Interviewer: The target is an ASCH domain-containing protein from Betaproteobacteria: MKERPILFSAPMVRALLAGNKTQTRRILKSQGSATKATLGLANCHLGQPGDRLWVRETFAHIYRGNDKPESRRSDDVAYKADGFSVDPYVYGPWKPSIHIPRWASRINLVIKSVRVERLQDISEADALAEGITYGQLPDNPHDQQRARTWYRGLWEQINGAGSWEANPFVWVIEFERIEK

The starting minibinder is: MTIEEKYEQDPDLLLYHVVTPNLYDEFVKIVKGSSKDNPFYQQVEALGISVESLSSEELKKRLDEEDLSPM

Designer: Every structure and effect on binding here comes from computation, not experiment.

Interviewer: The first swap is Glu65Tyr, in the binder's fifth helix, where the glutamate has no steady target contact. Does the variant gain or lose predicted affinity?

Designer: It loses affinity, and no reliable bound arrangement emerges. Lost contacts can't explain that. The starting design remains the parent.

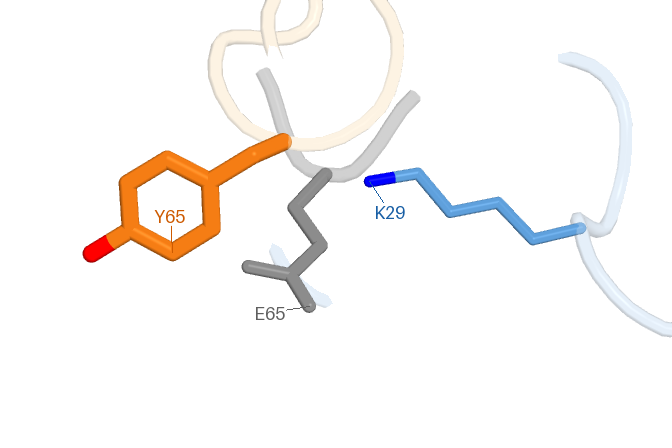
Glu65Tyr near target Lys29, with the old side chain gray, the new one orange and the target's residues blue. Here and below, any dashes link polar atoms that lie close in one sampled model; only those that persist from model to model count as bonds in the text.

Interviewer: Asp67, in the binder's tail, makes a salt bridge with target Arg26 and a hydrogen bond to His45. Asp67Ile would impair recognition. True?

Designer: True, by the prediction, and the binder's placement becomes uncertain. Isoleucine can make neither interaction, which probably matters. The parent stays.

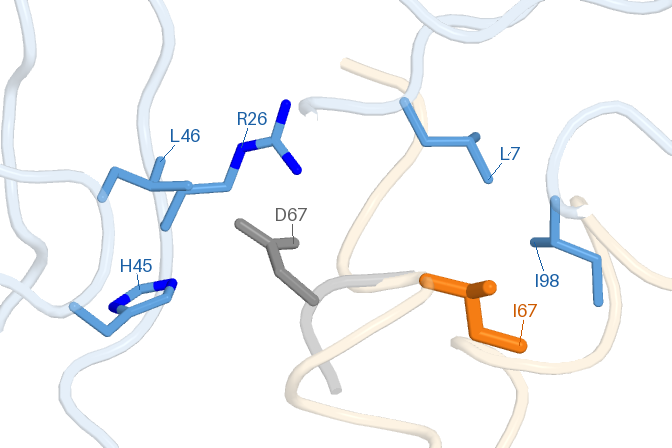
Asp67Ile with target Arg26 and His45.

Interviewer: Leu15, in the second helix, rests against target Leu7. Say whether Leu15Ile raises binding.

Designer: It doesn't; predicted binding is about flat. Isoleucine also meets target Leu7, so either hydrophobic shape seems to serve. The parent keeps leucine.

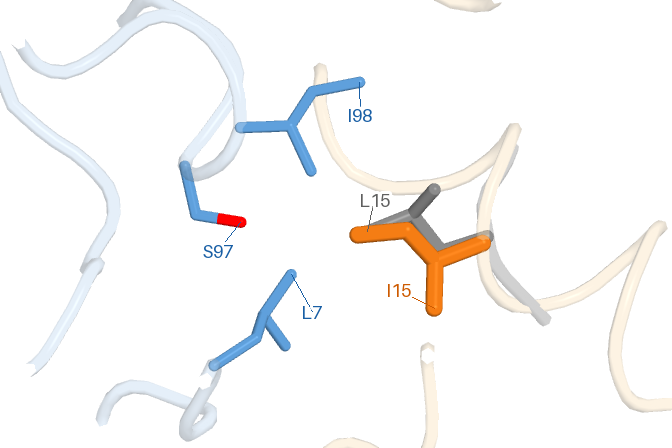
Leu15Ile with target Leu7, Ser97 and Ile98.

Interviewer: Gln43, in the fourth helix, lies against target Pro96 and Ile98. The terminal Met71 nestles among target Tyr151, Leu154, Trp155 and Ile158, its backbone hydrogen-bonding to Lys21 and Thr24. What would you expect Gln43Met/Met71Ala to do to binding?

Designer: Probably next to nothing, so neither is kept. Met43 retains those neighbours and adds a backbone hydrogen bond to target His99. Ala71 touches target Met12 and Leu154 and keeps its backbone bonds, which may be why so small a residue is tolerated.

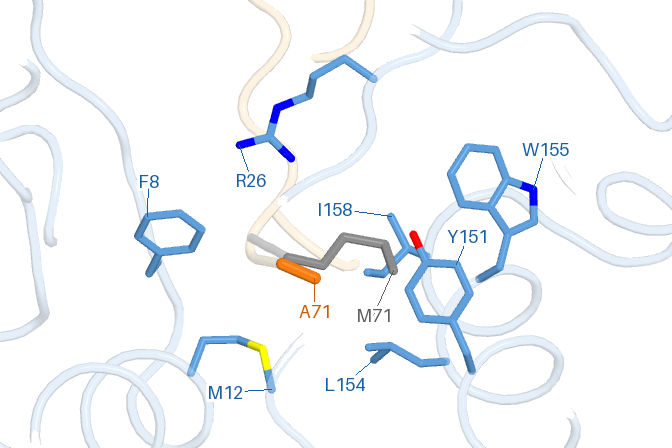
Met71Ala with target Met12, Tyr151, Leu154, Trp155 and Ile158.

Interviewer: Tyr24, in the third helix, has no steady target contact, and Met71 occupies that hydrophobic pocket. Would Tyr24Lys/Met71Ile be a gain or a loss?

Designer: A predicted gain, and this becomes the parent. Ile71 sits against target Met12, Leu154, Trp155 and Ile158, with its backbone bonds intact. A compact, branched side chain may suit the pocket, but Lys24, though it makes no lasting contact, could contribute too.

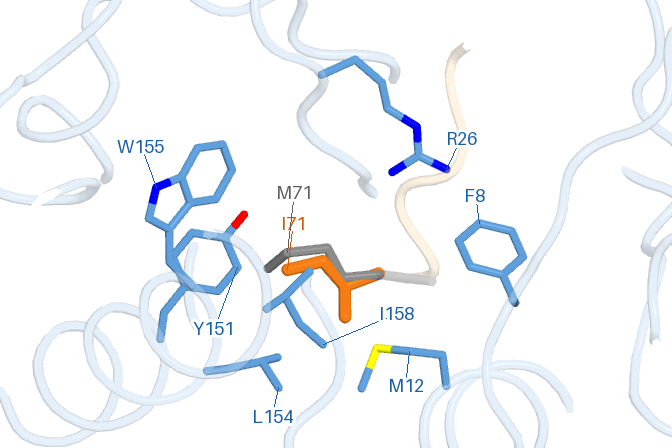
Met71Ile with target Met12, Leu154, Trp155 and Ile158.

Interviewer: Glu8 grazes target Trp94, Glu66 grazes Lys29, and Asp67 holds Arg26 and His45. Does Glu8Ile/Glu66Asp/Asp67Thr gain or lose affinity?

Designer: It loses a great deal in the prediction, with no dependable placement, and is dropped. Threonine can't form the salt bridge, which fits the isoleucine result, although the other swaps may share the blame.

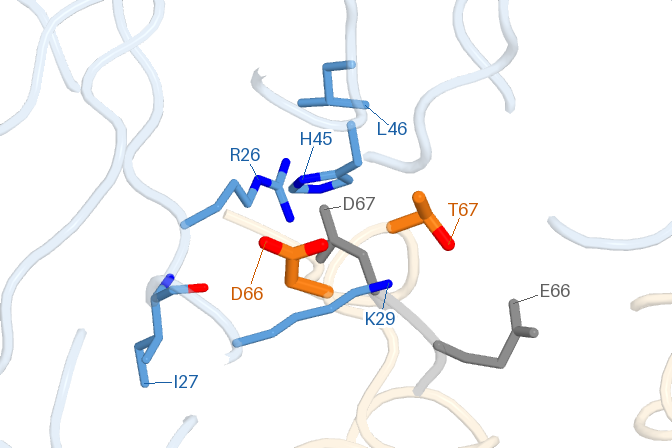
Asp67Thr and Glu66Asp with target Arg26, Lys29 and His45.

Interviewer: Asp12, in the second helix, hydrogen-bonds to target Thr58 and Ser97. Gln43 meets target Pro96 and Ile98, while loop residue Ser50 has no steady partner. Asp12Glu/Gln43Met/Ser50Asp would impair recognition. True?

Designer: Not true; predicted recognition improves, and all three join the parent. Glu12 keeps the bond to target Thr58 and reaches Ser9 and the Ala10 backbone. Met43 only brushes target Ile98 and His99, and Asp50 stays clear. Binder Asp10 also gains a salt bridge with target Lys80. Glutamate's longer reach may help, but no swap is isolated.

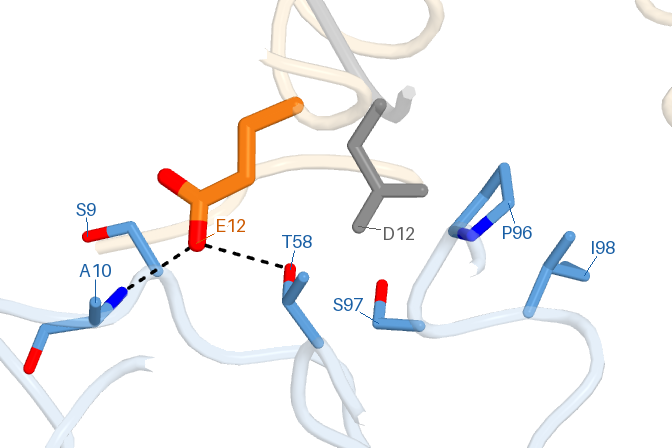
Asp12Glu with target Ser9, Ala10, Thr58 and Ser97.

Interviewer: Tyr16 leans on target Ile158, Leu47 on Ile98, and the tail's Leu68 on Leu7. Say whether Tyr16Arg/Leu47Phe/Leu68Tyr raises binding.

Designer: It doesn't; it lowers predicted binding, so the parent stands. Phe47 still meets target Ile98, but Arg16 merely skims Gln157 and Ile158, and Tyr68 loses Leu7. The salt bridge to target Lys80 goes too. Poorer hydrophobic packing is a plausible cause.

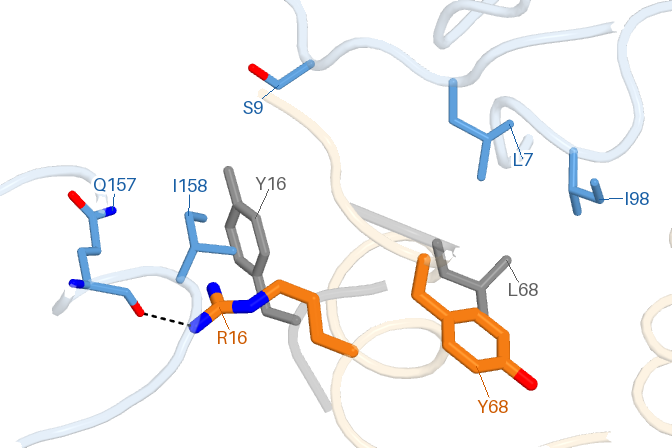
Tyr16Arg and Leu68Tyr with target Leu7, Gln157 and Ile158.

Interviewer: Glu12 contacts target Ser9, Ala10 and Thr58, and Thr20 hydrogen-bonds to the backbone of target Ile158. What would you expect from Glu12Asp/Thr20Lys?

Designer: Probably weaker binding, so both are discarded. Asp12 returns to target Thr58 and Ser97, while Lys20 loses the hydrogen bond and lies loosely along target residues 157 to 160. Either the shorter acid or the missing hydroxyl could be responsible.

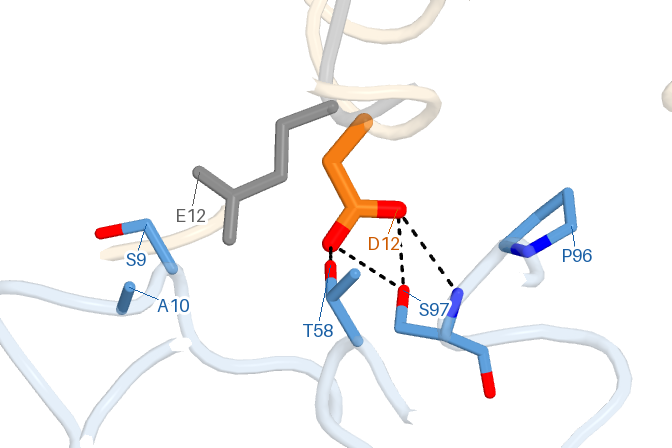
Glu12Asp with target Ser9, Ala10, Thr58 and Ser97.

Interviewer: Ala46, in the fourth helix, touches target Ile98, and Leu68 touches target Leu7. Would Ala46Gly/Leu68Val be a gain or a loss?

Designer: A predicted loss, leaving the parent unchanged. Gly46 hardly reaches the target, and Val68 no longer holds target Leu7. Both remove hydrophobic surface, and glycine may also loosen the helix.

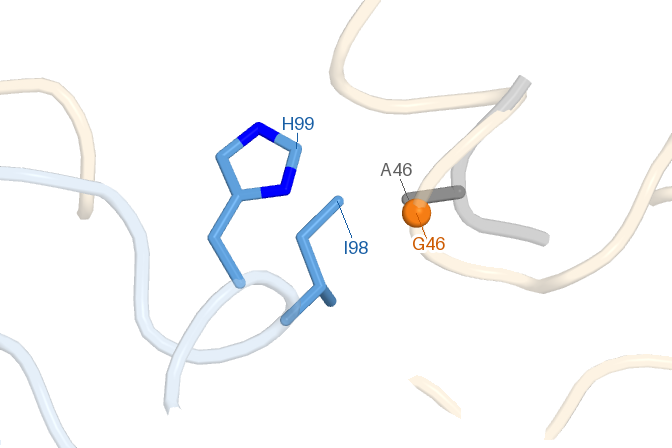
Ala46Gly with target Ile98 and His99.

Interviewer: Asp10 pairs with target Lys80, and Glu12 hydrogen-bonds to target Thr58 and Ala10. Does Asp10Ser/Glu12Met gain or lose affinity?

Designer: Predicted affinity falls sharply, and the complex can't be modelled reliably. Serine lacks the charge and methionine is a poor hydrogen-bond acceptor, so this polar patch probably goes unsatisfied. Both acids stay.

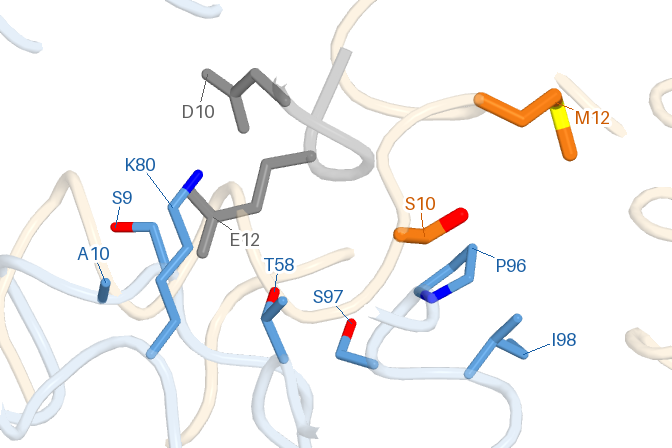
Glu12Met and Asp10Ser, overlaid on the parent's pose, with target Ala10, Thr58 and Lys80.

Interviewer: Val31, in the third helix, has no steady target contact. Val31Ala would impair recognition. True?

Designer: Not true; recognition is predicted to improve, making this the parent. Ala31 is also away from the target, and the contacts don't explain the gain. Alanine favors helices, so the effect may lie within the binder.

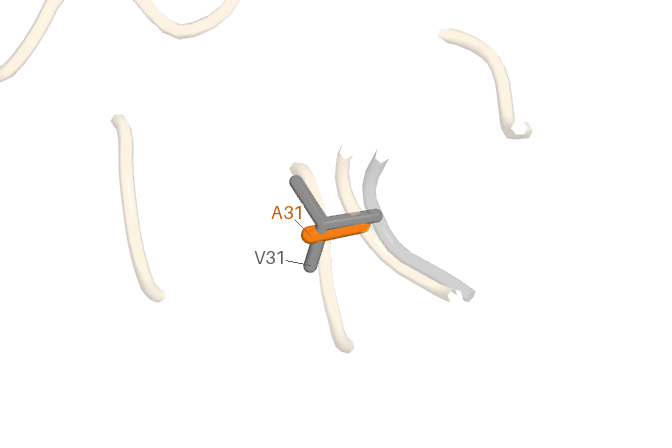
Val31Ala, with no target residue near enough to draw.

Interviewer: His17, in the second helix, makes no lasting contact with the target. Say whether His17Arg raises binding.

Designer: It doesn't; predicted binding drops steeply, and histidine stays. Arg17 finds no partner, while binder Glu12 shifts from target Ser9 and Ala10 toward Ser97. The damage may be indirect, since arginine is long and charged.

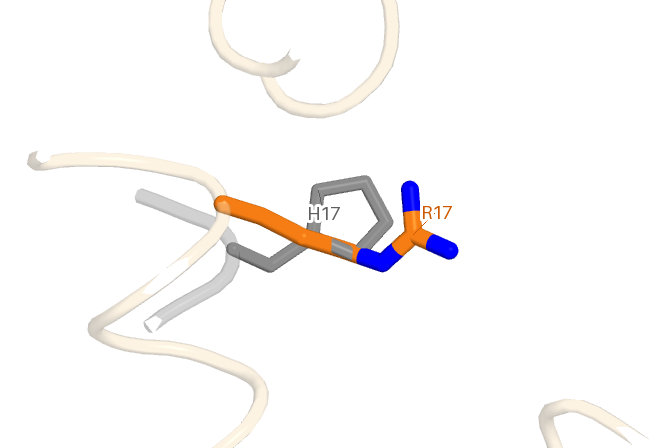
His17Arg, with no target residue close enough to show.

Interviewer: What would you expect from His17Arg/Ile49Leu? Loop residue Ile49 also lacks a steady target contact.

Designer: Probably much weaker binding again, so the parent holds. Neither new residue engages the target, and binder Glu12 shifts similarly. Leu49 evidently doesn't rescue Arg17.

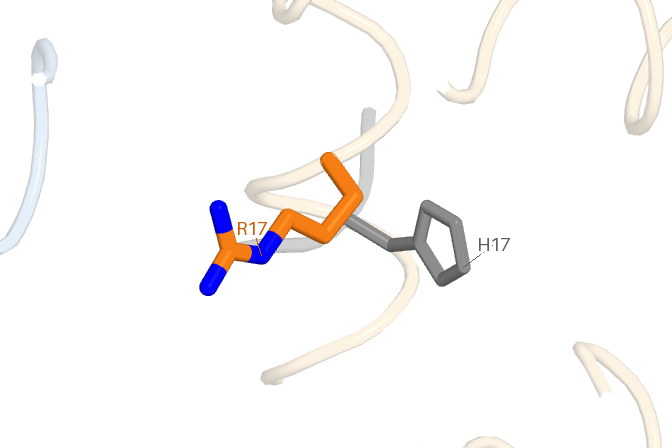
His17Arg in the double swap, with no target residue in drawing range.

Interviewer: Val44, in the fourth helix, has no regular target partner. Would Val44Leu be a gain or a loss?

Designer: A predicted loss, so it isn't adopted here. Leu44 stays off the target. Binder Leu14 gains contact with target Pro96, and binder Asp64 loses its backbone bond to target Lys29, perhaps through a small shift in seating.

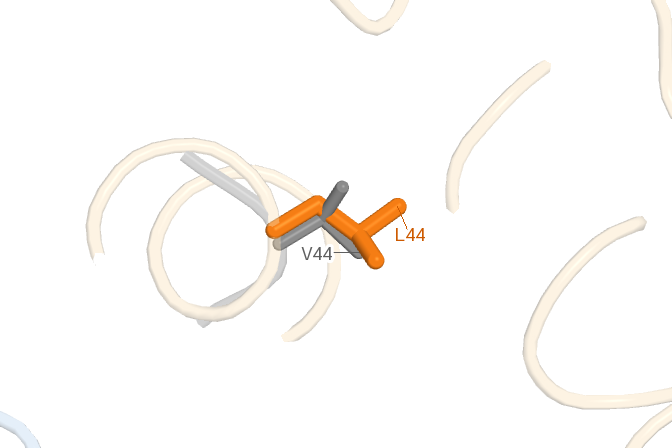
Val44Leu, with no target residue near enough to include.

Interviewer: Loop residue Pro21 touches target Asn159, and Val44 is off the interface. Does Pro21Met/Val44Leu gain or lose affinity?

Designer: It gains predicted affinity and becomes the parent. Met21 still meets target Asn159, Leu44 remains clear, and binder Glu12 settles against target Pro96 and Ser97. Since Val44Leu alone hurts, Met21 seems to supply the benefit, by itself or in combination, perhaps by relaxing the loop.

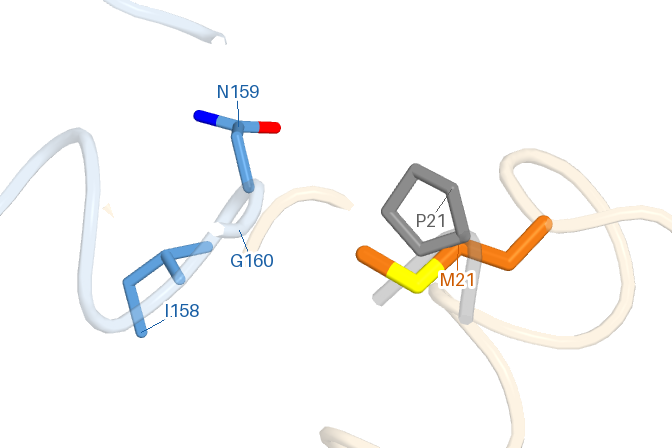
Pro21Met with target Ile158, Asn159 and Gly160.

Interviewer: Pro11 rests on target Pro96, and Ile71 sits among target Met12, Leu154 and Ile158. Pro11Val/Ile71Tyr would impair recognition. True?

Designer: True, and severely in the prediction, with no trustworthy placement. Tyrosine may be too bulky for a pocket that accepts alanine, methionine and isoleucine, though losing proline at the start of the second helix could also matter. Both are dropped.

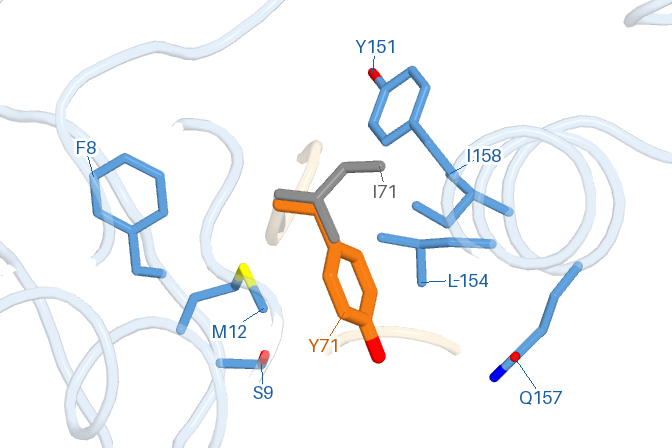
Ile71Tyr with target Met12, Tyr151, Leu154 and Ile158.

Interviewer: Which design is best overall?

Designer: The parent carrying Asp12Glu/Pro21Met/Tyr24Lys/Val31Ala/Gln43Met/Val44Leu/Ser50Asp/Met71Ile. It is predicted to bind far better than the start, with a confidently modelled interface: MTIEEKYEQDPELLLYHVVTMNLKDEFVKIAKGSSKDNPFYQMLEALGIDVESLSSEELKKRLDEEDLSPI

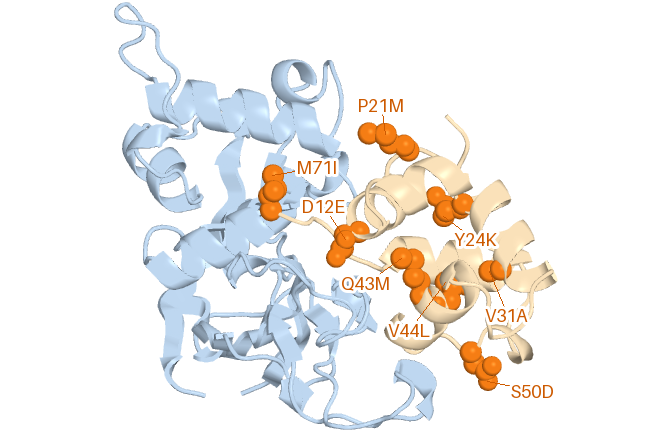
The final complex, with the target pale blue, the binder pale orange and side chains that differ from the start as orange spheres.

Interviewer: What does this target want from a binder?

Designer: The predictions favor a tail anchored by Asp67 against target Arg26 and His45, with Leu68 on target Leu7. They favor a moderately sized hydrophobic residue such as Ile71 against target Met12, Leu154 and Ile158, with the backbone of binder residues 70 and 71 bonding to target Ser9, Lys21 and Thr24.

Elsewhere they favor an acid at binder position 12, probably glutamate, for target Thr58 and Ser97. Nonpolar Pro11, Met43, Ala46 and Leu47 cover target Pro96 and Ile98, while Leu13, Tyr16 and Met21 meet target Ile158 and Asn159. His17, which in the final model hydrogen-bonds to the backbone of target Ile158, is worth keeping.

They argue against removing the charge at binder position 67, arginine at 17 and tyrosine at 65. Less certainly, because those swaps come in groups, they disfavor dropping the acids at 10 and 12, replacing Leu68, or placing a bulky aromatic at 71.